User: The target is human UPF0696 protein C11orf68: EDGFTAEHLAAEAMAADMDPWLVFDARTTPATELDAWLAKYPPSQVTRYGDPGSPNSEPVGWIAVYGQGYSPNSGDVQGLQAAWEALQTSGRPITPGTLRQLAITHHVLSGKWLMHLAPGFKLDHAWAGIARAVVEGQLQVAKVSPRAKEGGRQVICVYTDDFTDRLGVLEADSAIRAAGIKCLLTYKPDVYTYLGIYRANRWHLCPTLYESRFQLGGSARGSRVLDRANNVELT

The starting design is an 80-residue minibinder: SETIEVTVTEETSPEEVAEEIVKALEEGAEKVRLTAYGREAIERALEAIIIVAKRLGYRITVTIEKEDGKVIYTISLEKE

The predicted pose of the binder on its target:
């Protein structure tokens, strides 16, 4: 259960997507400039609407880092949405397998690990670690929300290109943990976001595919990963 | 204190490996290590692990190591 309505969350997401983003793009910017950029735009100080005293004077929707290998491809989102509407009127059952097949058919395969942190040093430190991992090639794309005036938690999103590729998703989790991050991570495929399917939905679908909890174990800092679709703990 | 080693390839049956893992754990092995080289072998190893979890009816612990283009899964029964 979350504390926000689906309509409120969707409206906030649309506004952030439409406003300017602060981007460090490793494809066009030398890696040696990353530390200065991080110092200039810590996410705990970049304000959503350009508050006085912040480093930005204009609205910022997201702060993002693109890795050298980043190649944007959202897939056939319009076709996905049309097929989803047809499916809802077809009378056929809607299951997690239905959503997986729609995503595969329309090549909407991206997903993201999510973490929520309060504004401050811990958030800025976590973001810096993720940003370095992206520029160094262990991760491909990440973004973090700017500070809201109300001072609520901020979100870091770490993208993977194929939620059906369990190895790729687990490797991203490992890279996040190697950056020193110990908080709860949840993984959500983008197909659910594009179709407006949130935790409280009429089909009882669970948009969170994996949960990752930090634990010490093995030869590297590890995590305990739960596969929510199969109720299997992978650690 | 016994660790059982299993190599998974792109031609490995996930069902047969799952039976091997279940048998080893039921016979008292502390850990089963699956070594998989290449994406298809890795997928088959993950498929086997899911079969093991469903067949045993309780939680398992899996740790993952990536070395030199291979993945090693270490599987044990979760203690509660």
């Amino acid at each position: 259960e979350d504390g926000f309505t689906a309509e409120h969350l969707a409206a906030e997401a649309m506004a952030a997507d439409m406003d300017p983003w602060l981007v460090f793009d490793a494809r066009t910017t030398p890696a040696t400039e990353l530390d200065a950029w991080l110092a200039k735009y810590p996410p705990s100080q970049v304000t959503r609407y350009g508050d006085p005293g912040s480093p930005n004077s204009e609205p910022v929707g997201w702060i993002a880092v693109y890795g050298q290998g980043y190649s944007p491809n959202s897939g056939d989102v319009q076709g996905l949405q049309a097929a989803w509407e047809a499916l809802q009127t077809s009378g056929r059952p809607i299951t997690p397998g239905t959503l997986r097949q729609l995503a595969i058919t329309h090549h909407v395969l991206s997903g993201k690990w999510l973490m929520h942190l309060a504004p401050g040093f811990k958030l800025d430190h976590a973001w810096a670690g993720i940003a370095r991992a992206v520029v160094e090639g262990q991760l491909q794309v990440a973004k973090v929300s700017p500070r809201a005036k109300e001072g609520g938690r901020q979100v870091i999103c770490v993208y993977t290109d194929d939620f059906t590729d369990r190895l790729g998703v687990l490797e991203a989790d490992s890279a996040i943990r190697a950056a020193g991050i110990k908080c709860l991570l949840t993984y959500k495929p983008d197909v659910y976001t594009y179709l407006g399917i949130y935790r409280a939905n009429r089909w009882h679908l669970c948009p969170t595919l994996y949960e990752s909890r930090f634990q010490l174990g093995g030869s590297a800092r590890g995590s305990r990963v739960l596969d929510r679709a199969n109720n299997v703990e992978l650690t | 204190s016994e660790t059982i080693e299993v190599t998974v390839t792109e031609e490995t049956s996930p069902e047969e490996v799952a039976e091997e893992i279940v048998k080893a754990l039921e016979e008292g092995a502390e850990k089963v290590r699956l070594t998989a080289y290449g994406r298809e072998a890795i997928e088959r190893a993950l498929e086997a692990i899911i079969i093991v979890a469903k067949r045993l009816g309780y939680r398992i612990t899996v740790t993952i190591e990536k070395e030199d283009g291979k993945v090693i899964y270490t599987i044990s029964l979760e203690k509660e």

What is the site like?

Expert: It combines target helix residues, including R100, I104, R166 and L167, a loop bearing D162, T164 and D165, and strand and loop residues from R224 to T235. Every effect on binding described here, like every structure, is computed rather than measured.

User: What does V71T+Y73I do in the binder's fourth strand?

Expert: Predicted binding stays equally poor. Neither the start nor this variant has a reliable placement on the target, so there are no contacts to compare. The start remains the incumbent, the best design so far.

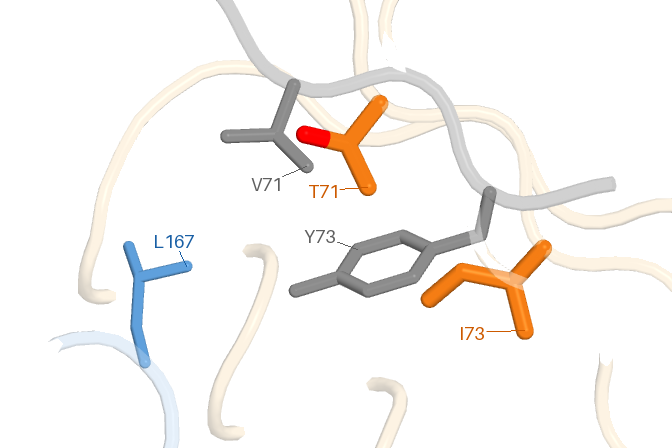
V71T and Y73I near target L167, with old side chains gray, new ones orange and target residues blue. These views use one predicted model apiece and draw its polar contacts as dashes; some don't hold up in repeat predictions, and the text doesn't count them.

User: And I60F+V62I+V71T?

Expert: The model finds binding no more likely. Two larger hydrophobic side chains in the binder's third strand, together with the threonine, leave its placement unresolved. The start stays.

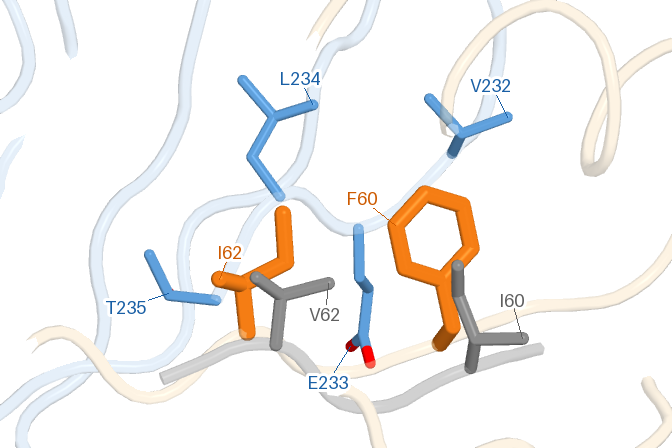
I60F and V62I beside target V232, E233, L234 and T235.

User: What about E47Y+R59T+V71T?

Expert: The modelled interaction is just as poor. The binder loses a negative charge in its second helix and a positive one in a loop, still without a dependable fit, and nothing carries forward.

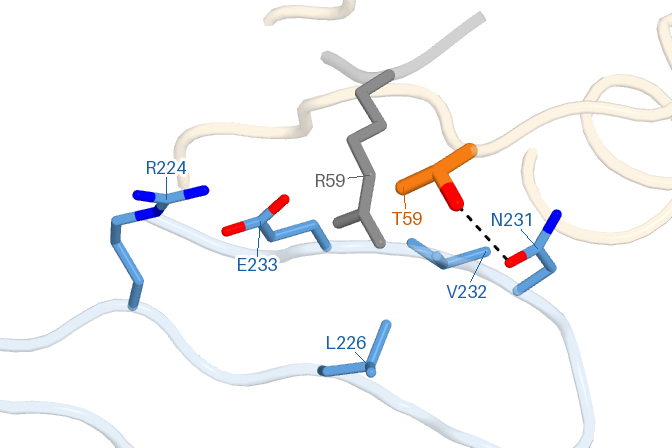
R59T with target R224, L226 and N231 to E233.

User: What happens with V71T alone?

Expert: Predicted binding is stronger, and this becomes the incumbent. Threonine trades one of valine's methyl groups for a hydroxyl, but has no consistent target partner, so its contacts do not explain the gain. The earlier variants also contain V71T, which suggests their other substitutions cancel its benefit.

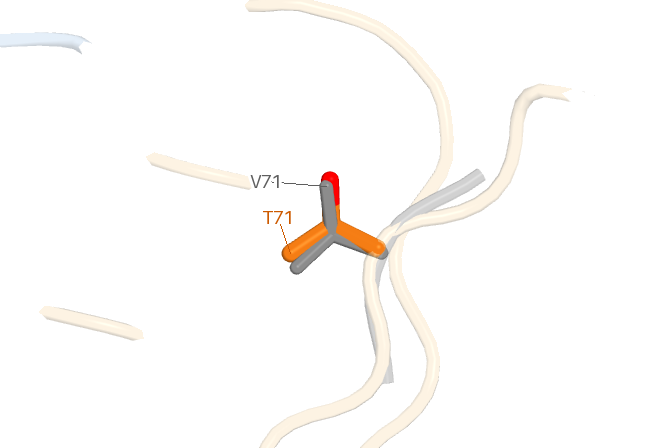
V71T, with the old binder overlaid on the new pose and no target residue near enough to draw.

User: How does K66L+E67R fare?

Expert: It is predicted to bind more weakly. In the incumbent's third strand, K66 rests against target L167, while E67 has no regular partner. The variant loses its defined placement, and either substitution could be responsible. Neither is kept.

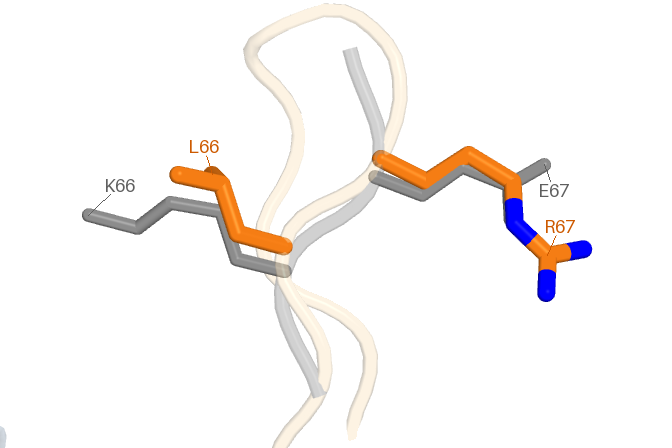
K66L and E67R, with the old binder overlaid on the new pose and no target residue in range.

User: And K66R+T71Y+Y73I?

Expert: The modelled interaction gets much stronger, making this the incumbent. Binder position 66 gives up its contact with target L167, and the new Y71 lies against that leucine, plausibly a good match for an aromatic ring. Position 73 has no lasting contact before or after. Elsewhere, binder R39 gains packing with target L167 and a salt bridge to E171, and binder I49 meets target V232. No single substitution can take the credit.

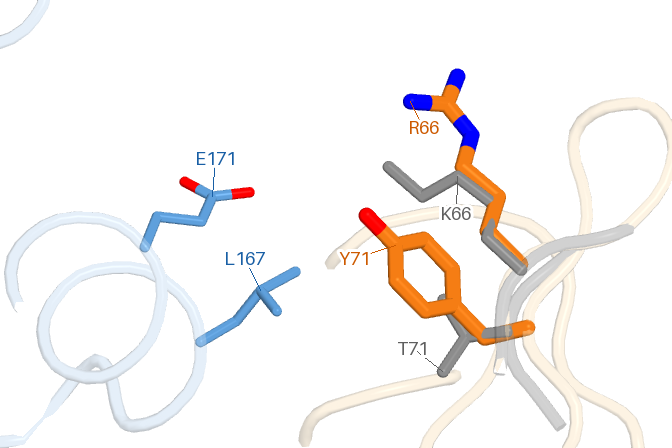
T71Y and K66R with target L167 and E171, the old binder overlaid on the new pose.

User: What does R39Y+E43W+T61H do?

Expert: Predicted binding is far weaker, so the incumbent stands. In its second helix, R39 forms salt bridges with target D165 and E171, and E43 with target R166, while its strand residue T61 only grazes the target. Aromatic rings cannot replace those charge pairs, which may be why the variant has no reliable placement.

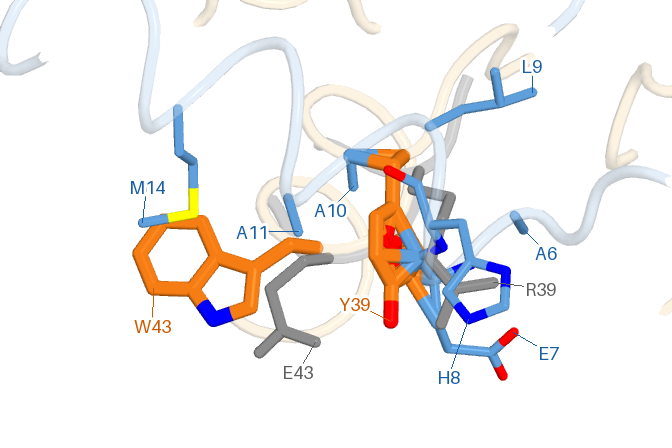
R39Y and E43W with target A6 to A11 and M14, the old binder overlaid on the new pose.

User: What about I50F+R66K+Y71T+I73Y?

Expert: This variant is predicted to bind far more tightly and takes over. In the binder's second helix, I50 touches target R166 and N230, whereas the larger F50 also reaches D227 and V232. Position 71 loses target L167, and binder E43 now leans on that leucine, giving up its salt bridge to R166. Positions 66 and 73 still lack steady partners.

The other three substitutions are reversions, so this design differs from the V71T variant only by I50F. That isolates phenylalanine as the gain over that variant, probably through broader packing.

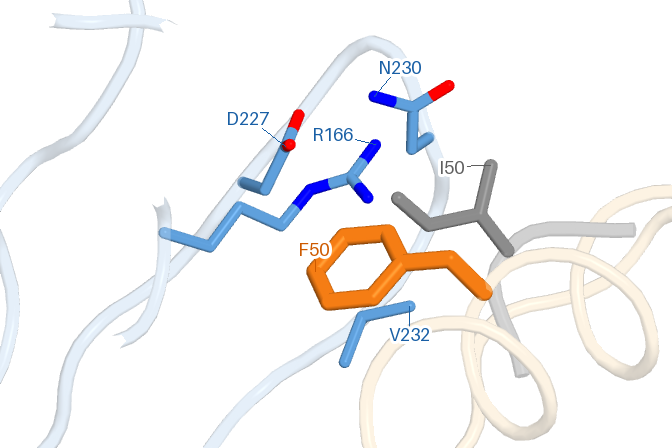
I50F among target R166, D227, N230 and V232.

User: And F50I+Y58R+R59K?

Expert: It is computed to be strongly unfavorable and is dropped. The binder loses the F50 ring and changes two loop residues: Y58, which brushes target N231, and R59, which lies against target L226 and N231. Lost packing is a plausible cause, but the variant's placement is too uncertain to tell.

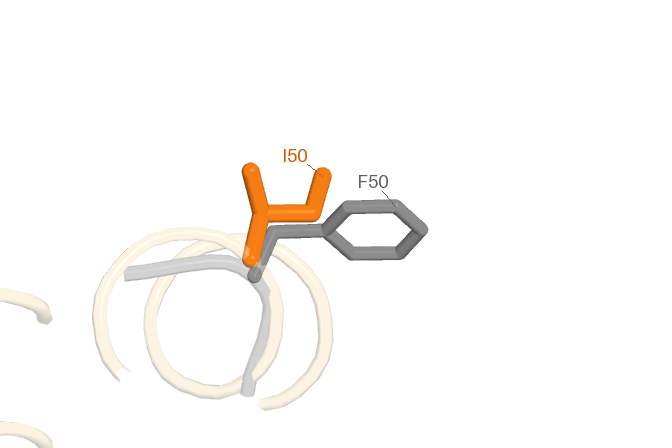
F50I, with the old binder overlaid on the new pose and no target residue close enough to show.

User: How does I42F+E43Y+T61Y+I64L compare?

Expert: By the model, it is much less likely to bind, and the incumbent stays. Binder I42 and E43 both contact target L167, T61 is peripheral, and I64 fits against target R221 and L234 while hydrogen bonding to the T235 backbone. Three bulky rings and a differently branched side chain may disrupt that fit, though no trustworthy pose emerges to show it.

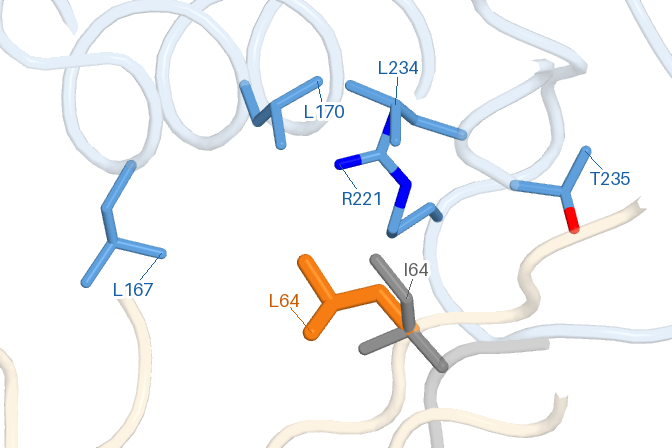
I64L with target L167, L170, R221, L234 and T235.

User: What about F50I+K54Y+T61V?

Expert: The modelled interaction gets far weaker, and the variant, which has no settled position, is discarded. Binder K54 has no regular target partner and T61 hardly any contact, so losing the F50 ring is the natural suspect, although it is not isolated here.

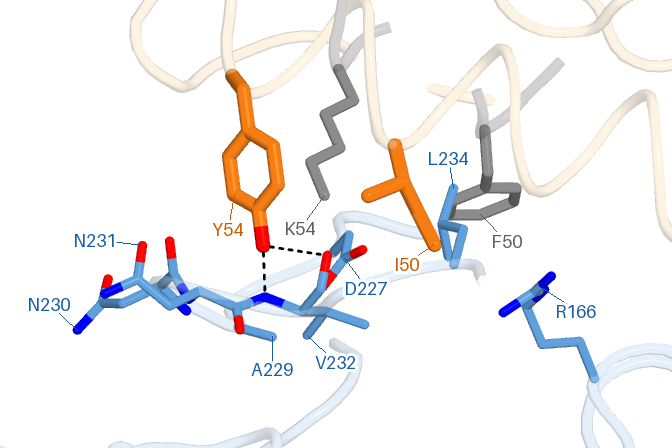
F50I and K54Y with target residues including R166, D227, N230 and V232.

User: And I42L+F50V?

Expert: Predicted binding is much weaker, leaving the incumbent in place. Leucine reshapes the binder side chain facing target L167, and valine has far less reach than phenylalanine. Poorer helix packing may explain why the model cannot place this variant reliably.

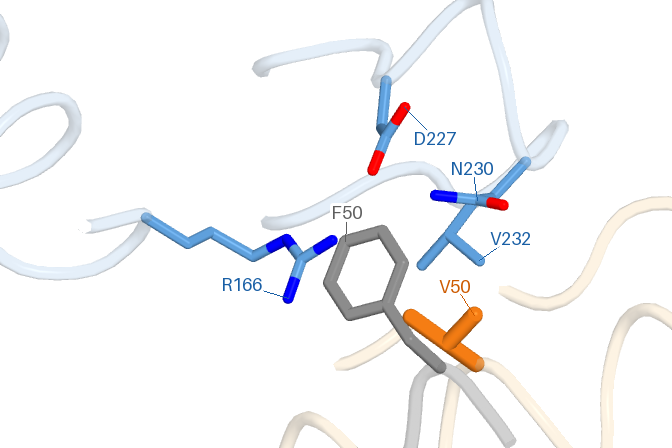
F50V with target R166, D227, N230 and V232.

User: What does G38S+L46W+F50I+V52A do?

Expert: It is predicted to bind more tightly and becomes the incumbent. The binder shifts on the target. In its second helix, L46 contacts target R166 and L167, whereas W46 contacts R166 and L234, and position 50 keeps only N230. Positions 38 and 52 have no consistent contact in either design.

Binder R39 leaves target L167 and E171 for a salt bridge with D162 and a hydrogen bond to T164. Binder E43 gains a salt bridge to target R100, and binder I42 loses L167. The broad tryptophan ring may compensate for the missing phenylalanine, but the four substitutions are not separated.

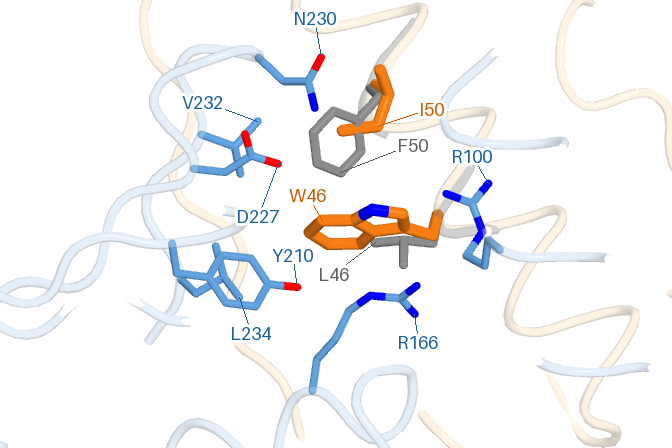
L46W and F50I with target residues including R166, N230 and L234, the old binder overlaid on the new pose.

User: How about T63V+K66R?

Expert: Predicted binding is about the same, so the incumbent is retained. In the binder's third strand, valine exchanges threonine's hydrogen bond to target T235 for packing. Arginine preserves lysine's salt bridge to target D165 and also touches L167. Binder E47 gains a salt bridge to target R100, yet the added contacts bring no clear benefit.

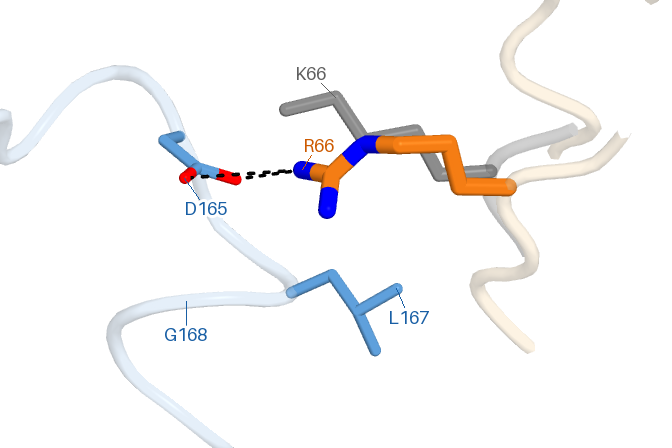
K66R beside target D165, L167 and G168.

User: And S38G+R59K+E78K?

Expert: This combination is computed to be unfavorable and is not kept. Binder R59 rests on target L226 and N231 and hydrogen bonds to the latter, while K59 holds none of these contacts. Binder loop position 78 switches its salt bridge from target R224 to E233, and position 38 remains without a partner. Losing the arginine's contacts may outweigh relieving its repulsion from target R224 and R228.

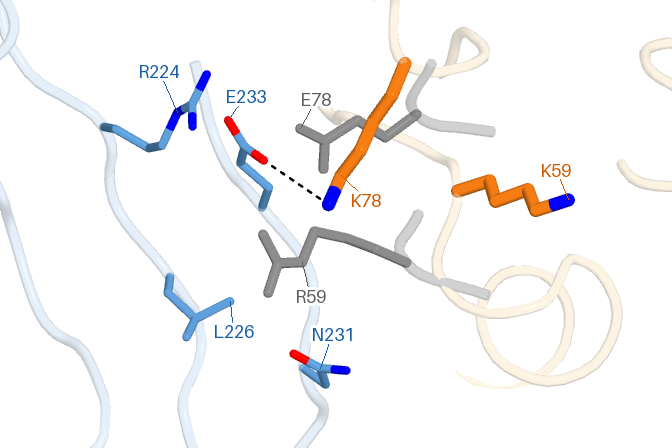
R59K and E78K with target R224, L226, N231 and E233.

User: What about S38G+E43D?

Expert: The modelled interaction gets weaker, and the incumbent holds. Binder E43 pairs with target R100 and R166 and lies against I104 and T164, whereas aspartate, one carbon shorter, keeps only R100. Reduced reach is a likely cause. However, S38G appears in both this variant and the previous one, so a more flexible loop could contribute.

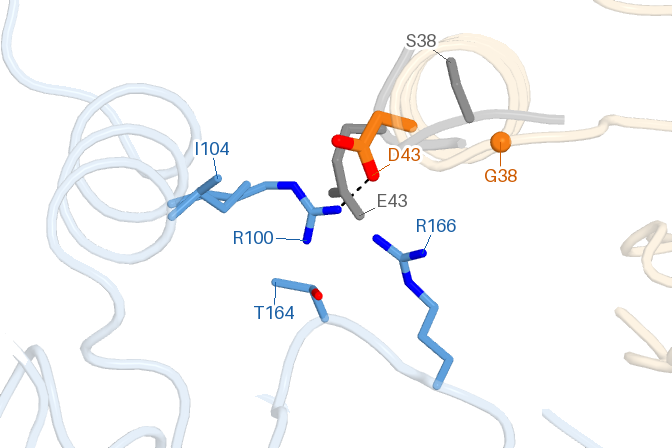
E43D and S38G with target R100, I104, T164 and R166.

User: Which design is best overall?

Expert: The design carrying G38S+L46W+V52A+V71T relative to the start has a confidently modelled interface and far stronger predicted binding than the start. Its sequence is: SETIEVTVTEETSPEEVAEEIVKALEEGAEKVRLTAYSREAIERAWEAIIIAAKRLGYRITVTIEKEDGKTIYTISLEKE

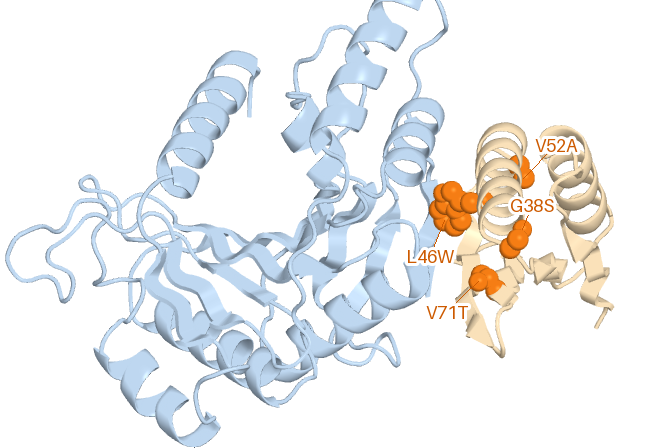
The whole final complex, with the target pale blue, the binder pale orange and side chains that differ from the start as orange spheres.

User: What does this target want from a binder?

Expert: The predictions favor a paired strand and a closely packed helix. Binder I60, V62 and I64 make backbone hydrogen bonds along target N231, E233 and T235, while their branched hydrophobic side chains cover V232, L234 and L167.

On the binder's helix, the model favors a large aromatic side chain against target R166, either F50 or, in the best design, W46. Long charged side chains complete that face, with R39 reaching target D162 and E43 reaching target R100 and R166. Around these, binder R59 and Y73 hydrogen bond to target N231 and R166 respectively, and binder K66 and E78 pair with target D165 and R224. Threonine is preferred to valine at binder position 71 despite lacking a steady contact, and T63V+K66R is tolerated.

The predictions argue against removing the binder's F50 ring without another aromatic to cover target R166, putting aromatics at 39 and 43, shortening E43, or replacing R59. Each warning comes from combined substitutions, so the role of any one remains an inference.